Designing a minibinder for a DUF86 domain-containing protein

The target is a DUF86 domain-containing protein from Chromatiaceae: MTLRHQVLAEALRALDQAATRLDTSWRGLADLFPLAVEQLANLAPLELERLDALAVRYARCQDLLAPAMRALARAQLEPKADSGFLALHALMEKQGIVTSTADWERQRGLRNAVGHEYPDPSTIVDLLNGIHAETAAVLMIVERLRVAASQCCNRPGDGND

The starting binder is: SESEKDYIKAVKLFEEFIKRLREAKSKEERKRIIRKYQRKVKKLIKRAERKKNKELYQALLSVLDFMNAIED

Co-folded model of the target and the binder:
Amino acid sequence: MTLRHQVLAEALRALDQAATRLDTSWRGLADLFPLAVEQLANLAPLELERLDALAVRYARCQDLLAPAMRALARAQLEPKADSGFLALHALMEKQGIVTSTADWERQRGLRNAVGHEYPDPSTIVDLLNGIHAETAAVLMIVERLRVAASQCCNRPGDGND
Amino acid sequence: SESEKDYIKAVKLFEEFIKRLREAKSKEERKRIIRKYQRKVKKLIKRAERKKNKELYQALLSVLDFMNAIED
């Protein structure tokens, strides 16, 4: 196994662990979503902790996507694997792993909002609703990366040159 | 060859890193291990760049990207 394939395997293992935790939070909170502002004000402390866990797990999973995509591109020996993120996204989109740049920017925007303090409860509700709504798409990217990696690493002769 | 020896060294370093990371018993030990190996990988990256070993350089960048991603 080459170093590139070893890195890809470990990146996917870390991503899979994060995705499993995110999926647990996402499915466990389905009945609360979509949230309204008045609901947030009336939630028990445990429910607020579960919502915090969803946001943290989303951020963690989201942060691991781009490194895994780049590890995949490097394992595939793609000439543009070390180019800027726009080129990496185009490569992943061509393989059907991600969708549009707009979808990615929305998903990253939600991640970047995690951890900030917001004085307006409606902003917190919008963030949590966005995260819950986008989690399915993020989990699907993880699955497509896993499939693509298994096809890359298991094909006879792909290590030529 | 020297290039092949450098590659083997990088593979062994990464395997050692993963083993130590999995054995870590605390968040602080995990963070210390990540930072220790980031320093070691950065030295190997500089060497690969100096030697113009493009294959190893790119692989080591992937190692460093992974380490940065899991650090928090």
């Amino acid at each position: 196994m080459t170093l590139r394939h070893q890195v890809l395997a470990e990146a996917l293992r870390a991503l899979d662990q994060a995705a499993t935790r995110l999926d647990t939070s996402w499915r466990g909170l389905a009945d609360l979503f979509p949230l309204a502002v008045e609901q947030l004000a009336n939630l028990a402390p445990l429910e607020l902790e579960r919502l915090d866990a969803l946001a943290v797990r989303y951020a963690r999973c989201q942060d691991l996507l781009a490194p895994a995509m780049r590890a995949l591109a490097r394992a595939q020996l793609e000439p543009k694997a070390d180019s800027g993120f726009l080129a990496l996204h185009a490569l992943m989109e061509k393989q059907g792993i991600v969708t549009s740049t707009a979808d990615w920017e929305r998903q990253r925007g939600l991640r970047n909002a995690v951890g900030h303090e917001y004085p307006d409860p409606s902003t917190i509700v919008d963030l949590l609703n966005g995260i819950h709504a986008e989690t399915a798409a993020v989990l699907m990217i993880v699955e497509r990366l896993r499939v693509a990696a298994s096809q890359c690493c298991n094909r006879p002769g792909d290590g030529n040159d | 060859s020297e290039s092949e020896k450098d590659y083997i060294k990088a593979v062994k370093l990464f395997e050692e890193f993963i083993k130590r990371l999995r054995e870590a018993k605390s968040k602080e030990e995990r963070k210390r291990i990540i930072r220790k190996y980031q320093r070691k990988v950065k030295k190997l990256i500089k060497r690969a760049e100096r030697k113009k070993n493009k294959e190893l350089y790119q692989a080591l960048l992937s190692v460093l990207d992974f380490m940065n991603a899991i650090e928090d």

None of these binders has been made or tested, and all structures and outcomes are predictions.

1. Problem: Binder D65 forms a salt bridge with target R74, A69 contacts target R60 and P67, and D72 grazes target R60. How does D65E/A69Y/D72W compare with the start? Solution: The mutant is about level by the score, so the start remains the running best. E65 reaches both target R70 and R74, and Y69 rests on target L64 and P67 but loses the backbone hydrogen bond to R60. Gains and losses may cancel.

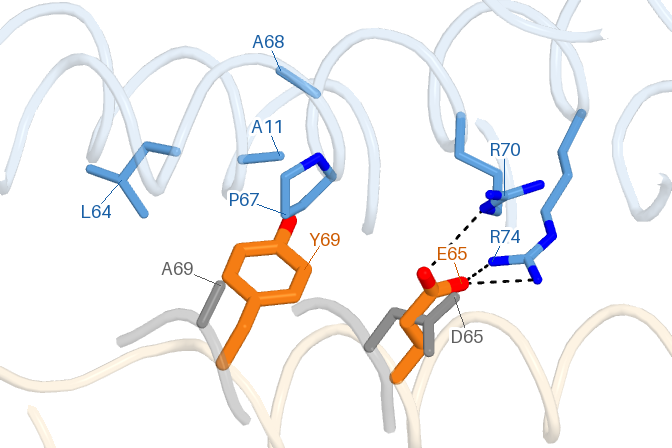
Binder mutations A69Y and D65E near target L64, P67, R70 and R74, with old side chains gray, new ones orange and target residues blue. Each close-up shows one of several predicted models, with close polar atoms joined by dashes; the text follows the consensus of the predictions, so the two can differ.

2. Problem: Binder Y7 lies against target L3 and hydrogen-bonds to its backbone, A59 also rests on L3, and L60 skims it. What does Y7E/A59I/L60N do? Solution: It is inferior by the score and is dropped. I59 adds contact with target R4, but E7 finds no lasting partner, and N60 puts a polar group beside target L3. Poorer nonpolar cover for that leucine may be the cost.

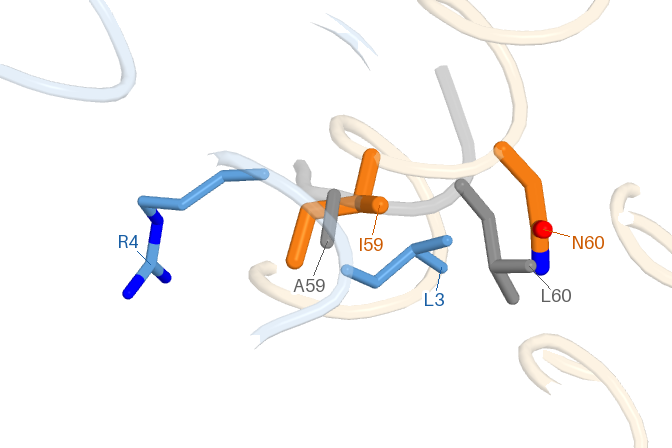
Binder mutations A59I and L60N beside target L3 and R4.

3. Problem: Binder K27 has no stable contact, E55 and D65 pair with target R4 and R74 respectively, and D72 grazes target R60. How does K27R/E55L/D65E/D72N fare? Solution: Superior by the score, it becomes the running best. R27 stays unengaged, L55 gives up the salt bridge and brushes target L77, E65 keeps R74, and N72 gains a backbone hydrogen bond to R60. That bond may help, and the R4 salt bridge appears dispensable.

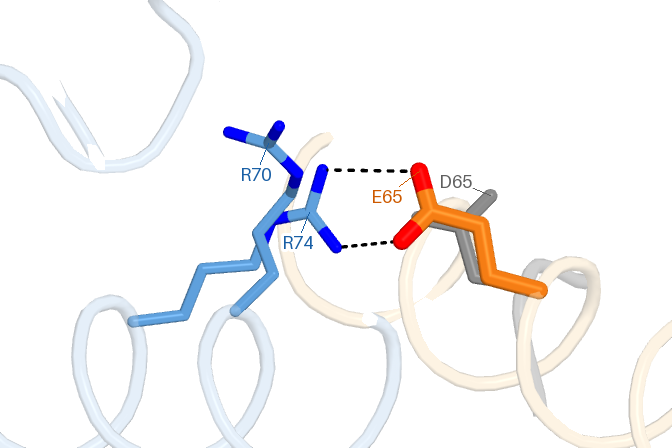
Binder mutation D65E with target R70 and R74.

4. Problem: Binder A59 sits against target L3 and R4, A10 and V11 lightly touch L3, and L61 skims target R74 and D82. What follows from A10V/V11I/A59H/L61T? Solution: The mutant is far inferior by the score and is discarded. It cannot be placed reliably on the target, so its contacts are unknown. Three side chains grow around target L3, which suggests crowding.

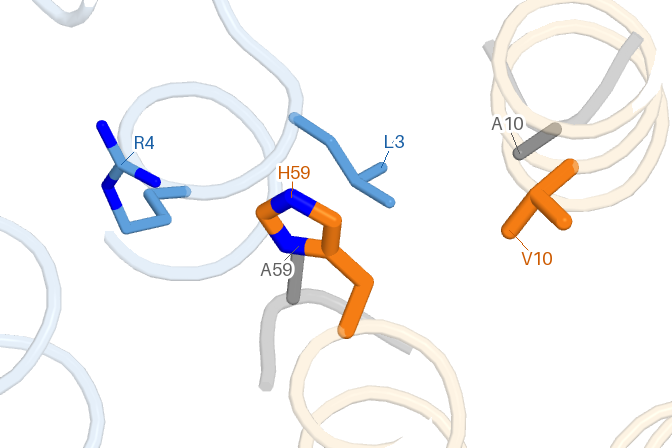
Binder mutations A59H and A10V near target L3 and R4.

5. Problem: Binder Y7 contacts target L3 and D161, S62 touches target V7 and hydrogen-bonds to R74, and I70 brushes target A14, R60 and L64. Where does Y7E/S62T/I70L stand? Solution: By the score it is superior, and it is carried forward. This time E7 keeps the hydrogen bond to the backbone of target L3 and leans on T2, while L70 only grazes target L64. T62 retains the R74 bond and adds target A71, plausibly because threonine offers a methyl group as well as a hydroxyl. Binder L60 settles onto target L3, and E65 exchanges its R74 salt bridge for contact with target P67. Y7E also appeared in mutant 2, so its companions evidently matter.

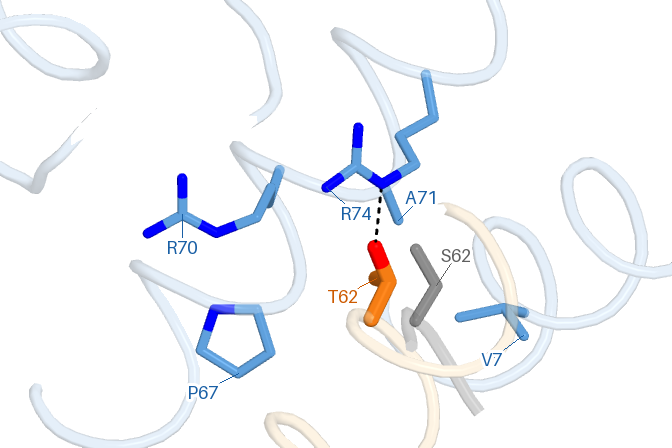
Binder mutation S62T among target V7, A71 and R74.

6. Problem: Binder F14 spans target L3, Q6, V7 and E10, I18 rests on E10, and V63 meets L3 and V7. What is the effect of F14N/I18L/V63I? Solution: The running best stays, as this mutant is far inferior by the score. No dependable binding mode emerges. A small polar asparagine probably cannot replace the broad ring lying along the target's helix, though the other mutations may contribute.

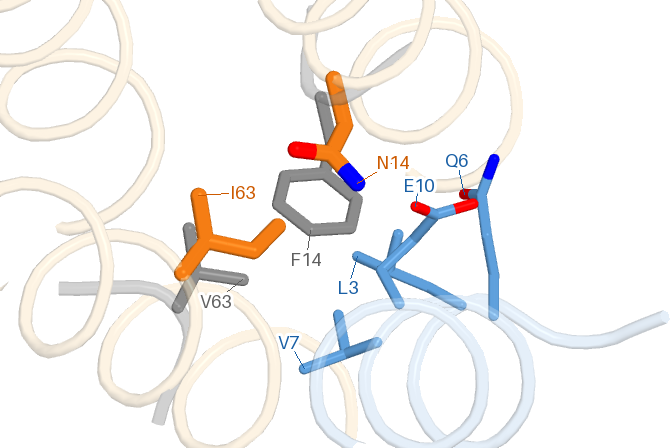
Binder mutations F14N and V63I facing target L3, Q6, V7 and E10.

7. Problem: Binder E15 hydrogen-bonds to target Q6, while L13 and E71 have no regular target partners. How does L13V/E15Q/E71Y compare? Solution: It proves superior by the score and takes over as the running best. Q15 keeps the hydrogen bond and also lies against Q6, and V13 and Y71 remain out of contact. The closer fit may help, as may removing two negative charges, but the effects cannot be separated.

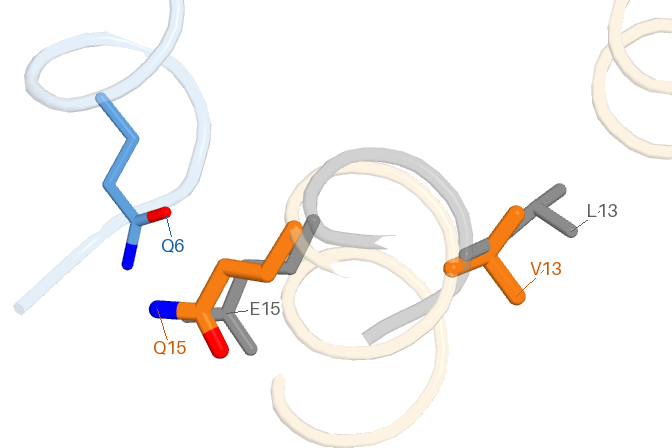
Binder mutations E15Q and L13V, shown with target Q6.

8. Problem: Binder A59 rests on target L3 and R4, E65 now touches target P67 and forms a salt bridge with R70, and A69 skims target D63, L64 and P67. What comes of A59G/E65M/A69S? Solution: This mutant is far inferior by the score and is set aside. M65 lies on target A66, P67 and R70 but cannot pair with the charge, G59 loses most of alanine's contact, and S69 changes little. Binder T62 and F66 each lose a contact too. The missing salt bridge and methyl group are likely causes, and glycine may loosen the helix.

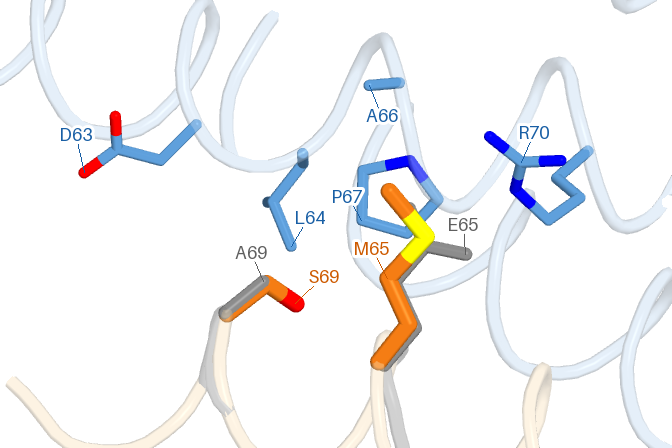
Binder mutations E65M and A69S near target D63, P67 and R70.

9. Problem: Binder F66 nestles among target E10, A11, A14 and L64, L70 grazes the last two, and L55 brushes target R4 and L77. How does L55I/F66A/L70A perform? Solution: By the score it is far inferior, and it is not kept. I55 sits more closely on R4 and L77, but neither alanine holds on to the target, and binder Q58, V63 and E65 lose contacts. Removing the ring probably empties a largely nonpolar patch between two target helices.

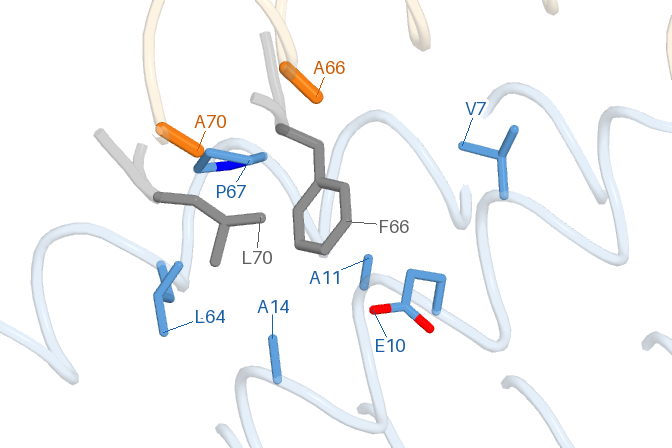
Binder mutations F66A and L70A opposite target E10, A11, A14 and L64.

10. Problem: Binder I8 has no stable contact, Q58 touches and hydrogen-bonds to target R74 and D82, and V63 lies on target L3 and V7. What happens with I8R/Q58G/V63A? Solution: The mutant is superior by the score and becomes the running best. R8 stays unengaged, G58 keeps only the backbone hydrogen bond to R74, and A63 just brushes V7, while binder T62 gains target R70. Smaller side chains might let the helix seat better, but the contacts do not clearly explain the gain.

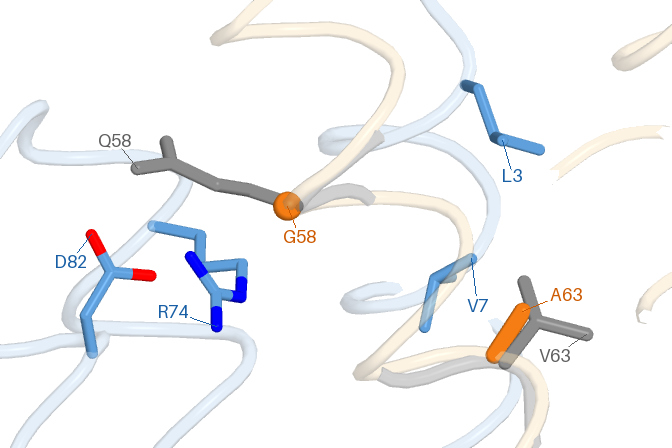
Binder mutations Q58G and V63A with target L3, V7, R74 and D82.

11. Problem: Binder R22 pairs with target E10 while lying near the like-charged R13, G58 bonds to target R74 through the backbone, and E65 pairs with target R70. How does R22H/G58R/E65D fare? Solution: Inferior by the score, it leaves the running best unchanged. H22 hydrogen-bonds to R13 but forfeits the E10 salt bridge. R58 pairs with target D82 yet brings positive charge close to R74, and D65 keeps its salt bridge. The lost pairing and the new repulsion may outweigh the gains.

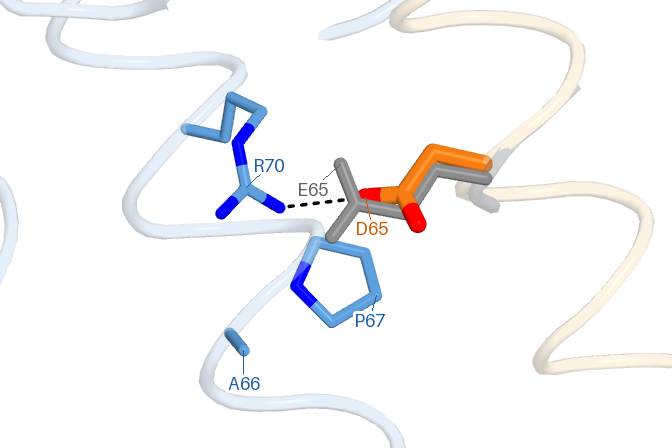
Binder mutation E65D beside target A66, P67 and R70.

12. Problem: Binder F14 covers target L3, Q6, V7 and E10, I18 meets E10, and L70 skims target A14 and L64. What does F14D/I18V/L70V bring? Solution: It is dropped, being far inferior by the score. The prediction settles on no trustworthy complex. Aspartate would remove the ring and set a negative charge near target E10, both plausible reasons.

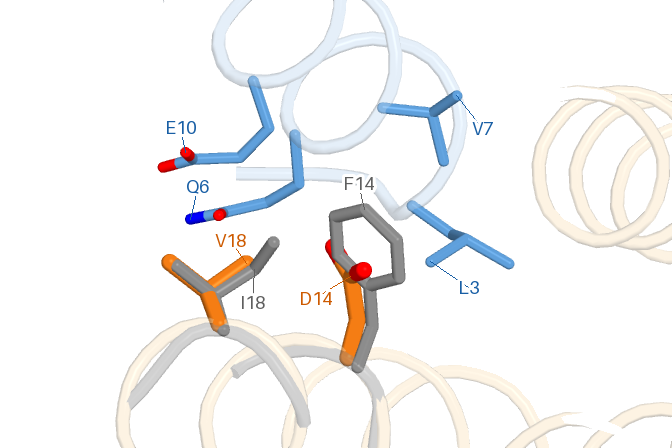
Binder mutations F14D and I18V, overlaid on the running best's pose, with target L3, Q6, V7 and E10.

13. Problem: Binder R27 lies near the like-charged target R60, L56 rests on target L3, and F66 contacts target E10, A11, A14 and L64. Where does R27W/L56K/F66L stand? Solution: The mutant is inferior by the score and is not adopted. W27 removes the repulsion but finds no partner, and K56 scarcely reaches L3. L66 keeps E10 and A11 and adds target P67, but loses A14 and L64. Leucine seems only a partial substitute for the ring, and the weaker L3 contact may also count.

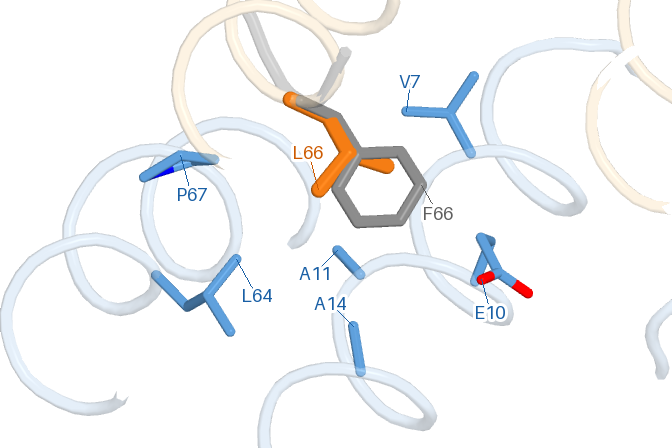
Binder mutation F66L among target E10, A11, A14, L64 and P67.

14. Problem: Binder R27 is close to target R60, L60 lies on target L3, and L70 grazes target A14 and L64. What results from R27M/L60K/L70F? Solution: By the score it is inferior, so the running best holds. M27 has no lasting contact, K60 still meets L3, and F70 rests on L64, while binder Q15 loses its close fit with target Q6. The contacts give no clear cause, though lysine, like asparagine in mutant 2, may be too polar beside target L3.

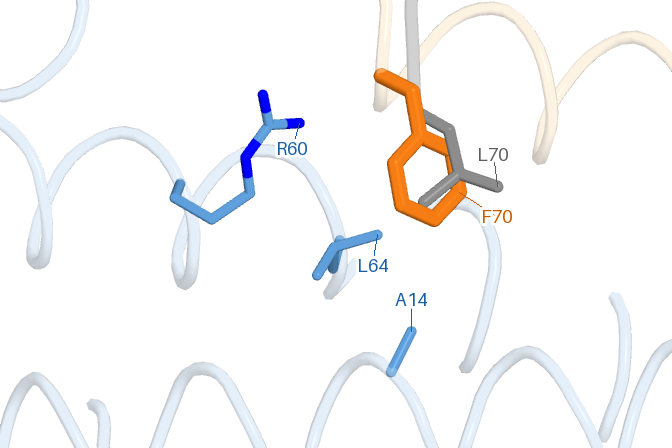
Binder mutation L70F near target A14, R60 and L64.

15. Problem: Binder E7 engages target T2 and L3, F14 covers target L3, Q6, V7 and E10, T62 meets target R70, A71 and R74, and A63 brushes target V7. How does E7L/F14M/T62Q/A63L compare? Solution: The mutant is far inferior by the score and is discarded. Its position on the target is too uncertain to read contacts. The ring at 14 is again missing, leucine at 7 has no side-chain hydrogen bond to offer, and larger residues at 62 and 63 may crowd the interface.

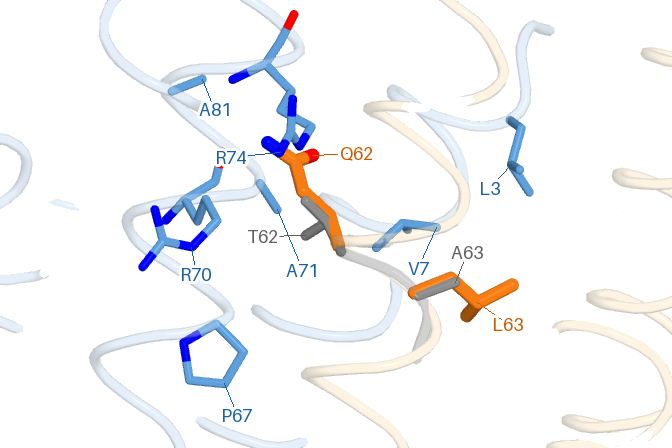
Binder mutations T62Q and A63L, overlaid on the running best's pose, with target V7, R70, A71 and R74.

16. Problem: Binder V11 rests on target L3, I18 and R22 engage target E10, and F66 contacts target E10, A11, A14 and L64. What is the effect of V11I/I18D/R22H/F66Q? Solution: Far inferior by the score, it is not kept. No reliable arrangement with the target is found. D18 would face the like-charged E10 just as the R22 salt bridge disappears, and Q66 would put a polar group in a mostly nonpolar patch. Any of these could contribute.

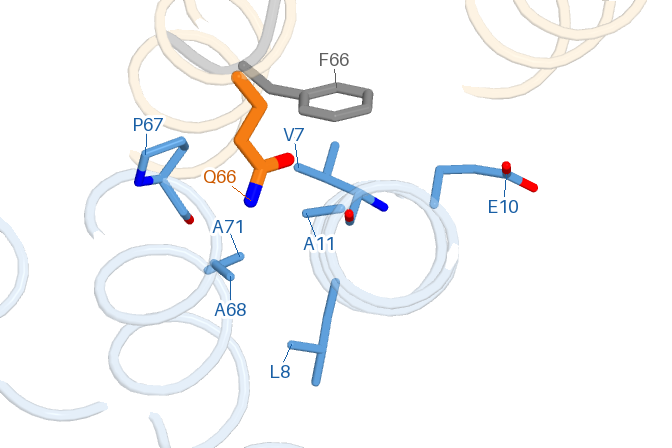
Binder mutation F66Q, overlaid on the running best's pose, with target V7, E10, A11 and P67.

The best design overall is mutant 10, which also carries the mutations of mutants 3, 5 and 7. It is far superior to the start by the score, and its interface is predicted with confidence.

Its sequence is: SESEKDERKAVKVFQEFIKRLREAKSREERKRIIRKYQRKVKKLIKRAERKKNKLLYGALLTALEFMNALYN

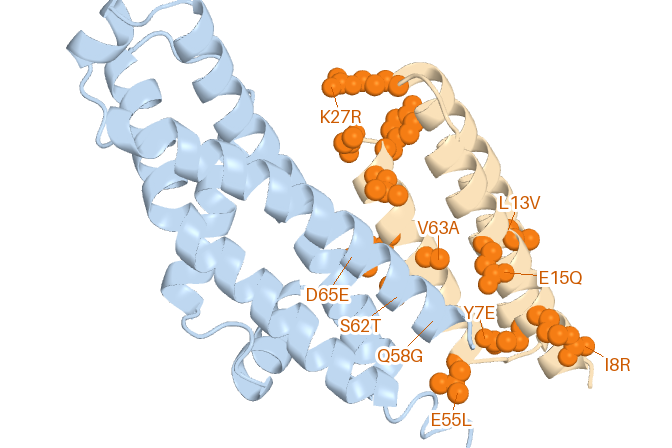
The final complex, with the target pale blue, the binder pale orange and side chains that differ from the start as orange spheres.

What does this target want from a binder? Since mutations always came in groups, the preferences are inferences. The predictions most clearly favor phenylalanine at binder positions 14 and 66, one along target L3, Q6, V7 and E10 and the other against target E10, A11, A14 and L64. Every mutant replacing either ring is inferior. They also favor modest nonpolar side chains around target L3, supplied by binder V11, L56, A59 and L60, and binder I18 against target E10.

Around this core, the favored designs pair binder R22 with target E10 and an acid at binder 65 with target R70 or R74. Binder T62 offers a hydroxyl to target R74, Q15 lies against target Q6, and E7 hydrogen-bonds to the backbone of target L3. Small residues suffice at binder 58 and 63. The predictions argue against acids facing target E10, positive charge beside target R74, polar replacements for the leucines around target L3, and added bulk at binder 11, 59 or 63.